# Design review: a minibinder for an actinomycete SCP2 domain

Target, an SCP2 domain-containing protein from Actinomycetes: MAESVSELLRRSVRQLETEVPDSYRHTLDALGPLAVALSVDGERFSLSGGDRLVVTDGEPADAAVSITTSRATMLDVLDAHVALTDAVEAGAVEVRGSLEHVLRAHDTLRAYVHAATRAPSHHGLLDALRAS

Starting binder, 80 residues: SSEEIEKVLDKADKKFKKFVKKYKKKKDDDDDDDEEIERILIMIYASFFVELLIFFYFLFGGGDGEEFAEALLDILDQLA

Backbone model:
């Protein structure tokens, strides 16, 4: 059985903390008190902060931002089968939350991705996304 | 390469901030053009989602970063 998205995220978080601790700390600080819920192919989990980044299974009742997508939508957009703006308009990709919370989630996402580009463990294969 | 991914990240960030500014200006104009506001929101979320695609690329063990980055740059160029 392929590893779940929440398990992949837990592994990613541990690797960033080990490999790029300063960048990990910047990500944690950017997240602050925000809880971000994610749903990928119906799998629900969340990311929250505190002393460290924590991935929790299930849908939290108090998430300020929720993001919903699917592997199929991501691949269709990357392969140019669907325009990204059409996917957003159709609800195949959904971001919910106040603008204030979405802005903070955006800053957190940017910090996370920046950390990942610096972490050797996060250089992988696009083909894995297609195979799943 | 990481340099190509960071270029995409910077461009997506600029697009996101541009559309947020447009959204705030449009709301301040007290113009009852709900369709235009919705179009701007779609652009905000699309720009955000480009960065989210990079996030998932790293989670799923992405492949050749050059092809991935080119795809994302093409998507970003389509955002007005």
């Amino acid at each position: 059985m392929a590893e779940s998205v929440s398990e992949l995220l837990r592994r990613s978080v541990r690797q960033l903390e080990t490999e790029v601790p300063d960048s990990y700390r910047h990500t944690l600080d950017a997240l602050g008190p925000l809880a971000v819920a994610l749903s990928v192919d119906g799998e629900r989990f969340s990311l929250s902060g505190g002393d460290r980044l924590v991935v929790t299974d299930g849908e939290p009742a108090d998430a300020a931002v929720s993001i919903t997508t699917s592997r199929a939508t991501m691949l269709d957009v990357l392969d140019a089968h669907v325009a990204l703006t059409d996917a957003v308009e159709a609800g195949a990709v959904e971001v919910r939350g106040s603008l204030e919370h979405v802005l903070r989630a955006h800053d957190t996402l940017r910090a996370y991705v920046h950390a990942a580009t610096r972490a050797p463990s996060h250089h992988g294969l696009l083909d894995a996304l297609r195979a799943s | 390469s990481s340099e190509e991914i960071e270029k995409v990240l910077d461009k997506a960030d600029k697009k996101f901030k541009k559309f947020v500014k447009k959204y705030k200006k449009k709301k301040d104009d007290d113009d009852d053009d709900d369709e235009e506001i919705e179009r701007i929101l779609i652009m905000i979320y699309a720009s955000f989602f480009v960065e989210l695609l990079i996030f998932f690329y790293f989670l799923f063990g992405g492949g050749d970063g050059e092809e991935f980055a080119e795809a994302l740059l093409d998507i970003l160029d389509q955002l007005a």

The site was a largely hydrophobic surface of helices and strands. Binder helix 2 ran through its middle, past target I67, T69, M74, L84 and L109. Helix 1 followed the more polar stretch from target L103 to T117, and helix 3 lay against target V77 and L78. All structures and binding outcomes here were computed, and none should be taken as an experimental result.

Each candidate carried three swaps in the binder and was compared with the working design, the best one up to that point.

## Candidate 1

With S2H, D13N and E51T, computed binding went up, and this became the working design. Binder H2 reached target H123, whereas the serine had only grazed target T117. N13 gave up the aspartate's salt bridge to target R110 but lay against both R110 and H106. In helix 2, T51 kept the hydrogen bond to target H106 and the contact with L109. Removing a charge from that partly hydrophobic setting may have helped, though no swap was tested alone.

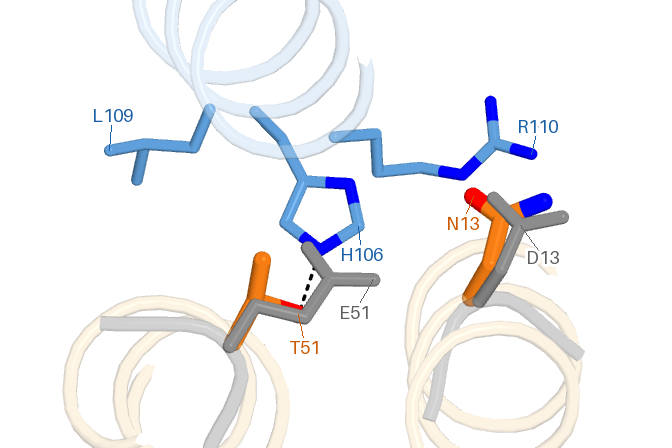
E51T and D13N beside target H106, L109 and R110, with old side chains in gray, new ones in orange and target residues in blue. Throughout, dashed lines are the polar contacts of just the one model drawn; only those that persist from model to model count as bonds in the text.

## Candidate 2

F16Y, L52F and L53V made the binder much less likely to bind, by the model. The tyrosine in helix 1 lost the phenylalanine's contact with target V102. In helix 2, F52 added target L38 and T69 to its neighbors, while V53 still met target M74 and L78. The extra contacts brought no net benefit, possibly because the larger ring crowded the interface.

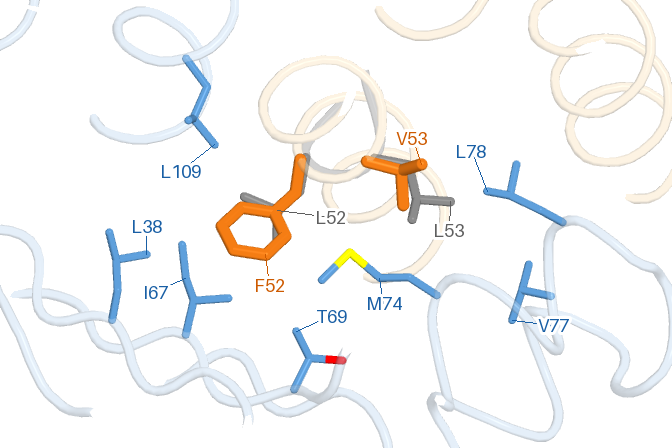
L52F and L53V among target L38, I67, T69, M74, V77, L78 and L109.

## Candidate 3

Computed binding fell sharply with F16Y, L53N and F56L. Binder Y16 again lost target V102, N53 lost target L78, and L56 lost target M74. Each swap made a hydrophobic side chain more polar or smaller, which probably suited these nonpolar partners poorly. F16Y and a change at position 53 were both shared with the previous candidate, so their effects could not be separated.

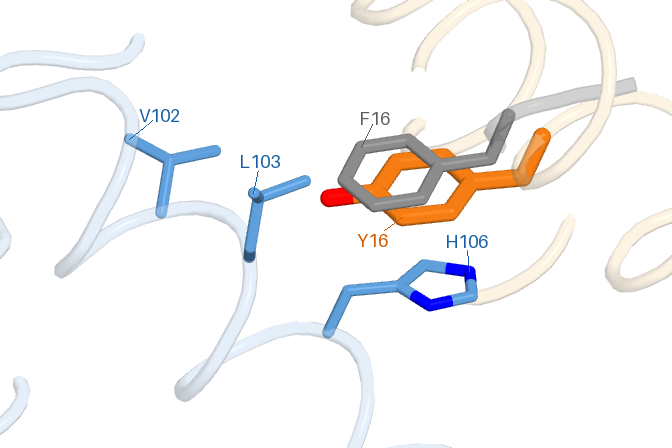
F16Y next to target V102, L103 and H106.

## Candidate 4

E6G, A46R and G61A sent computed binding far down. Glycine at binder position 6 removed the hydrogen bond to target T117 and may have loosened helix 1. In helix 2, alanine had fitted against target L84, but the long, charged R46 met T85 instead, suggesting a poor match to that spot. Loop position 61 made only glancing contact either way.

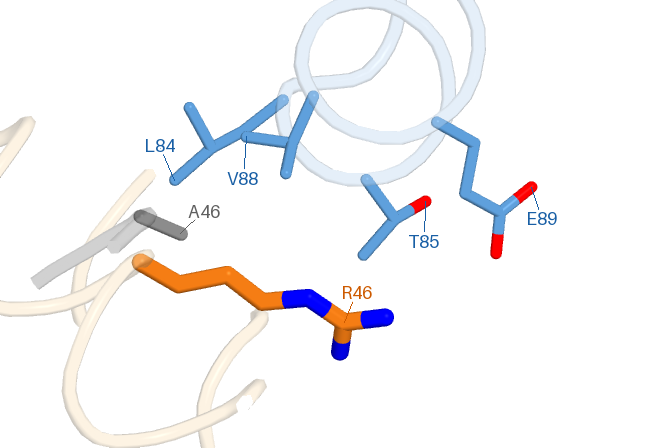
A46R near target L84, T85, V88 and E89.

## Candidate 5

The model rated I42K, V50L and F60E as much less likely to bind. Binder K42 formed a salt bridge with target E89 but lost T85. E60 paired with target R71, abandoning the phenylalanine's contacts with target V5 and L8. Position 50 remained marginal to target L84. The new ion pairs apparently could not repay the lost hydrophobic contact, as charges must shed water to pair.

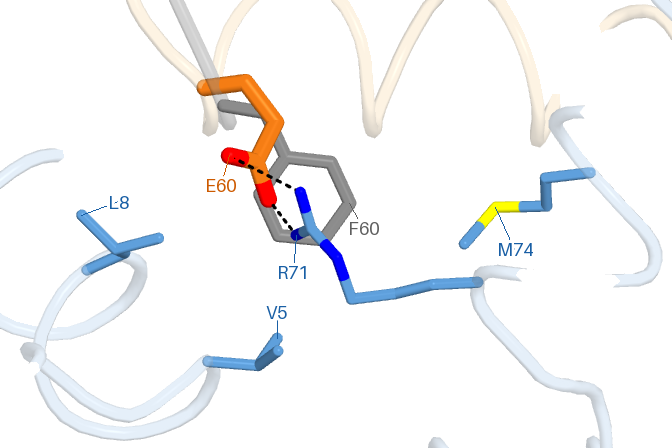
F60E with target V5, L8, R71 and M74.

## Candidate 6

F48R, F60A and G63D lowered computed binding greatly. The model could not place this binder reliably, so its new contacts were unknown. Binder F48 had nestled among target I67, V95, V102, A105, H106 and L109, an unfavorable place to bury a charge. Alanine was probably too short to replace F60 against target V5 and L8, while G63 had been a peripheral loop residue.

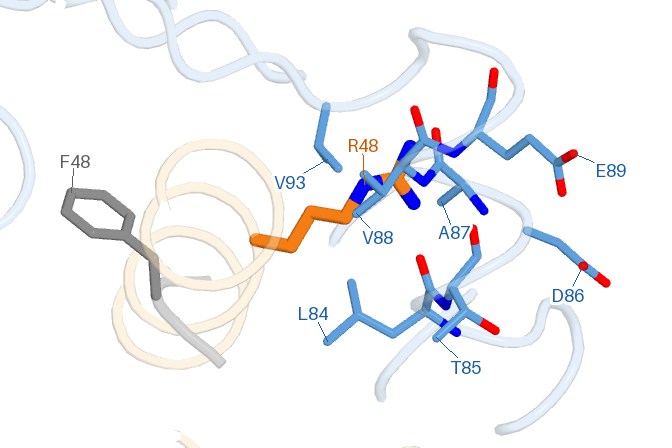
F48R, with the variant laid onto the earlier design's pose and target L84 through E89 and V93 drawn.

## Candidate 7

G62L, D64S and F68M left computed binding about level, and the working design was kept. Binder L62 met target L78, whereas the glycine had skimmed target L125, L126, L129 and R130. S64 lost the aspartate's faint contact with target R130, and M68 preserved the helix 3 contact with target L78. This edge seemed tolerant, although gains and losses could have canceled.

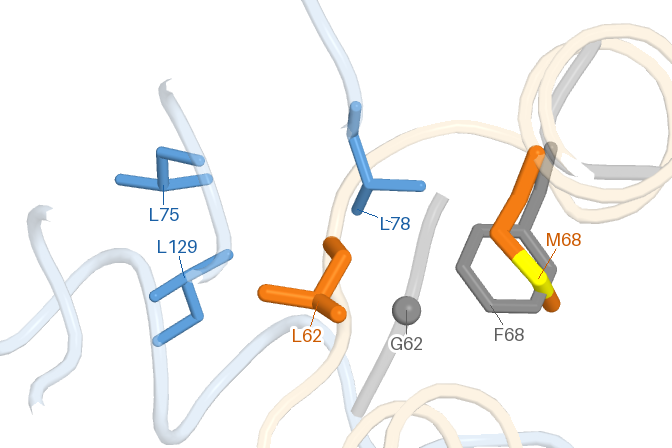
G62L and F68M near target L75, L78 and L129, with the old binder laid onto the new pose.

## Candidate 8

With F49Y, F55K and F68L, the binder became far less likely to bind, by the model. No dependable bound arrangement emerged. Binder F49 had touched target T69, L84 and V93, and F68 had touched target L78. F55 had rested against target L9, L109 and Y112, so a lysine charge there was a plausible cause, though not an isolated one.

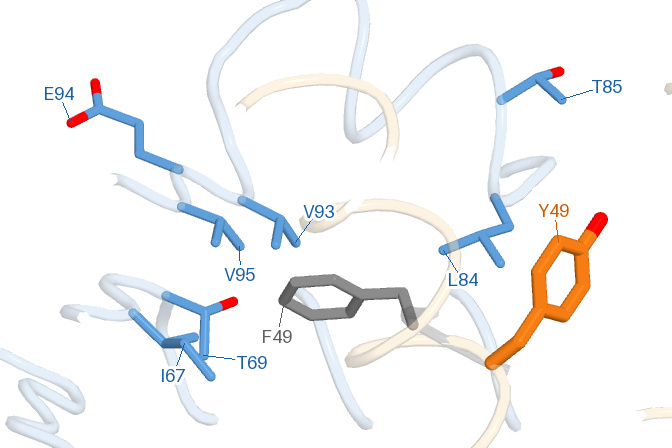
F49Y with target I67, T69, L84, T85, V93, E94 and V95.

## Candidate 9

E6Y, F49Y and F58V raised computed binding, and all three were carried into the working design. Binder Y6 kept the hydrogen bond to target T117 and extended to H114. Y49 retained the phenylalanine's neighbors and added a hydrogen bond to target T69. The smaller V58 held target V113 and A116 but released T117 and H122.

Both tyrosines offered a ring for packing and a hydroxyl for a polar partner, which may explain the gain. The result also suggested that F49Y alone had not caused the fall in candidate 8.

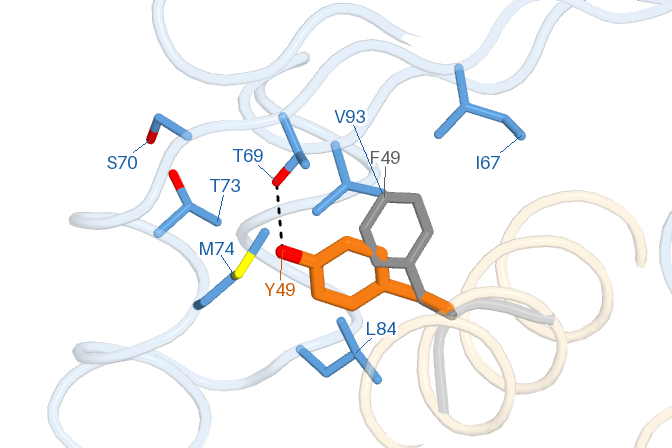
F49Y among target I67, T69, S70, T73, M74, L84 and V93.

## Candidate 10

Computed binding hardly moved with I42T, M43N and Y45V, so the working design stood. Binder T42 kept target T85 and V88 but lost E89, and N43 only brushed target T85. V45 still reached target V88 and V95. This part of helix 2 apparently did not need large side chains.

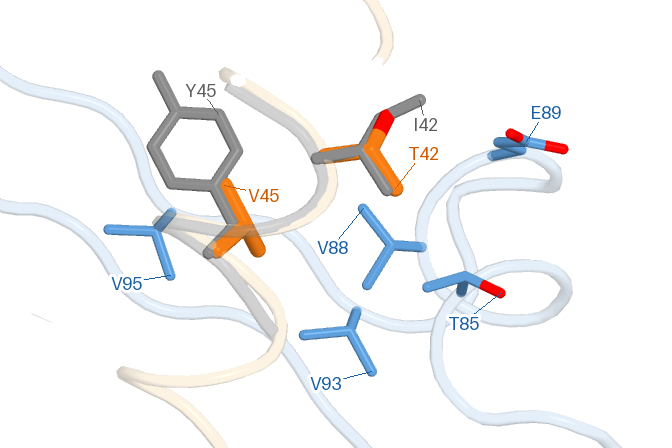
I42T and Y45V beside target T85, V88, E89, V93 and V95.

## Candidate 11

Y6Q, N13W and Y49F made binding less likely, by the model. Binder Q6 hydrogen-bonded to target H114 but left T117, and F49 could not hydrogen-bond to target T69. W13 spread onto target L103 and D107, while binder K17 lost its contact with the former and its salt bridge to the latter. The bulky tryptophan may simply have displaced a useful neighbor.

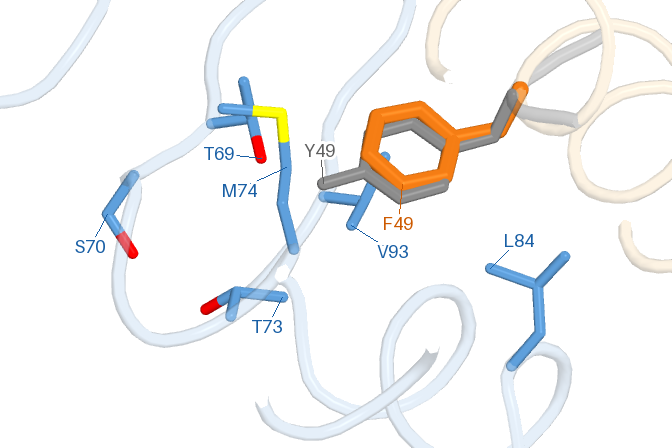
Y49F with target T69, S70, T73, M74, L84 and V93.

## Candidate 12

A steep drop in computed binding followed I42M, A46V and F56L. Binder M42 kept the isoleucine's partners, and V46 touched target T85 as well as L84. L56 held target M74 but lost V40. As in candidate 4, enlarging A46 accompanied a large decline, as did shrinking F56 in candidate 3. Crowding at the first position or a gap at the second could explain it.

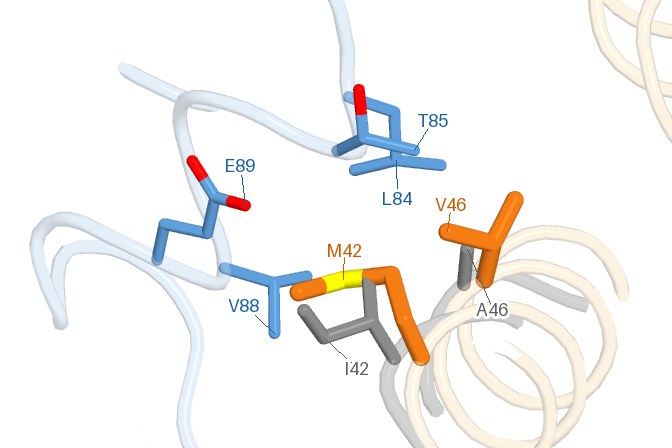
I42M and A46V against target L84, T85, V88 and E89.

## Candidate 13

Computed binding went down with L9I, N13S and K17R, all in helix 1. Binder I9 lost target H114, and the short S13 scarcely reached target H106 and R110. R17 kept the salt bridge to target D107 but lost L103 and brought its positive charge near target R110. Thinner packing and charge repulsion may both have contributed.

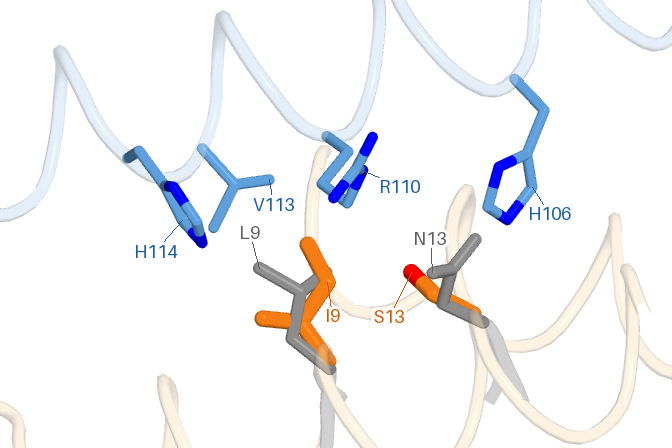
L9I and N13S facing target H106, R110, V113 and H114.

## Candidate 14

By the model, Y49F, F56Y and F68W left the binder less likely to bind. Binder F49 again gave up the hydrogen bond to target T69. Y56 stayed with target M74 but lost V40, perhaps because its hydroxyl suited that nonpolar spot poorly. W68 still met target L78. Both reversals of Y49 thus accompanied a decline, supporting a role for its hydroxyl without proving one.

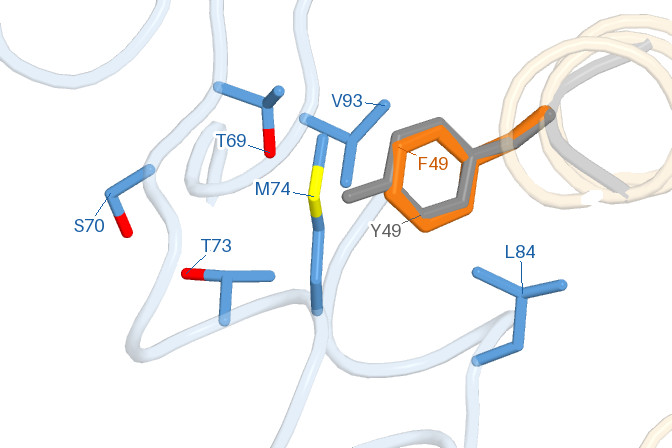
Y49F amid target T69, S70, T73, M74, L84 and V93.

## Candidate 15

K24E, F60Y and L79Y brought computed binding down a long way. Binder E24 lost the lysine's slight contact with target L99 and L103, while Y79, near the chain's end, settled against target T85. Y60 kept target L8 but lost V5. These modest contact changes did not explain so large a fall, although every replacement of F60 had now accompanied one.

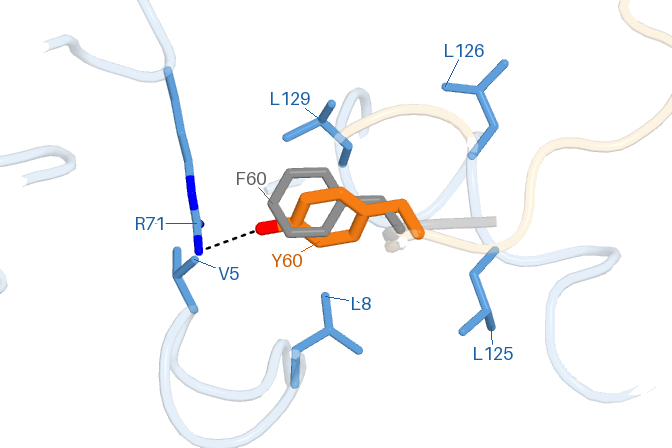
F60Y near target V5, L8, R71, L125, L126 and L129.

## Candidate 16

For Y6K, L9F and L72I, computed binding declined. Binder K6 made no lasting contact, forfeiting the tyrosine's hold on target H114 and T117. F9 kept the leucine's partners, and I72 in helix 3 only grazed target L78. Binder H2, N13 and F16 also lost contacts, suggesting that helix 1 sat less snugly.

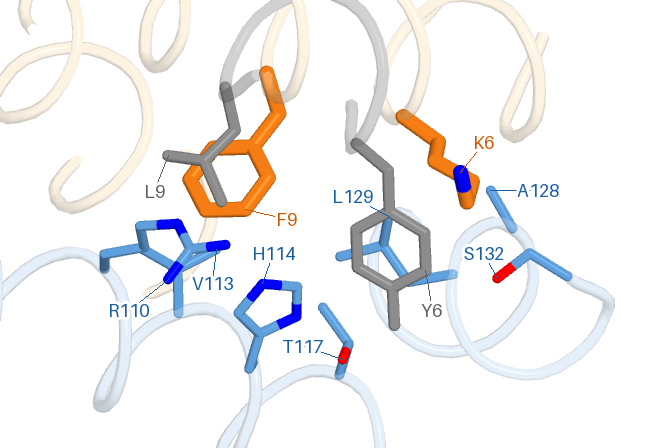
L9F and Y6K with target R110, V113, H114, T117, A128, L129 and S132.

## The best design

Candidate 9 was the best overall. It combined S2H, E6Y, D13N, F49Y, E51T and F58V, had a confidently modelled interface, and was predicted to be more likely to bind than the starting binder.

Final sequence: SHEEIYKVLDKANKKFKKFVKKYKKKKDDDDDDDEEIERILIMIYASFYVTLLIFFYVLFGGGDGEEFAEALLDILDQLA

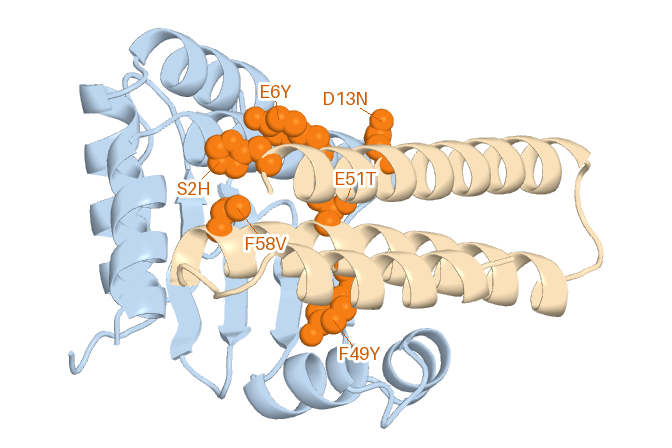
The final complex, with the target in pale blue, the binder in pale orange and side chains that differ from the start as orange spheres.

## What this target wants

The predictions favored a hydrophobic helix 2, though all lessons came from grouped swaps. Binder F48 filled the region around target I67, V95 and L109, F55 met target L9 and Y112, F56 met target V40 and M74, and F60 covered target V5 and L8. They also favored a small alanine at binder position 46, leucines at 52 and 53, and phenylalanine at 16.

Polar groups were favored where they had partners: binder Y6 with target T117, Y49 with target T69, T51 with target H106, and K17 with target D107. Binder L9 and the medium-sized, neutral N13 suited the surface around target R110. Positions 42, 43, 45, 62, 64 and 68 appeared more forgiving.

The predictions argued against putting charges in the hydrophobic core, even for a salt bridge, and against enlarging A46 or shrinking F56. Tyrosine was a poor prospect at positions 16, 56 and 60, where it gained no hydrogen bond to the target. Extra bulk and extra contacts did not by themselves raise computed binding.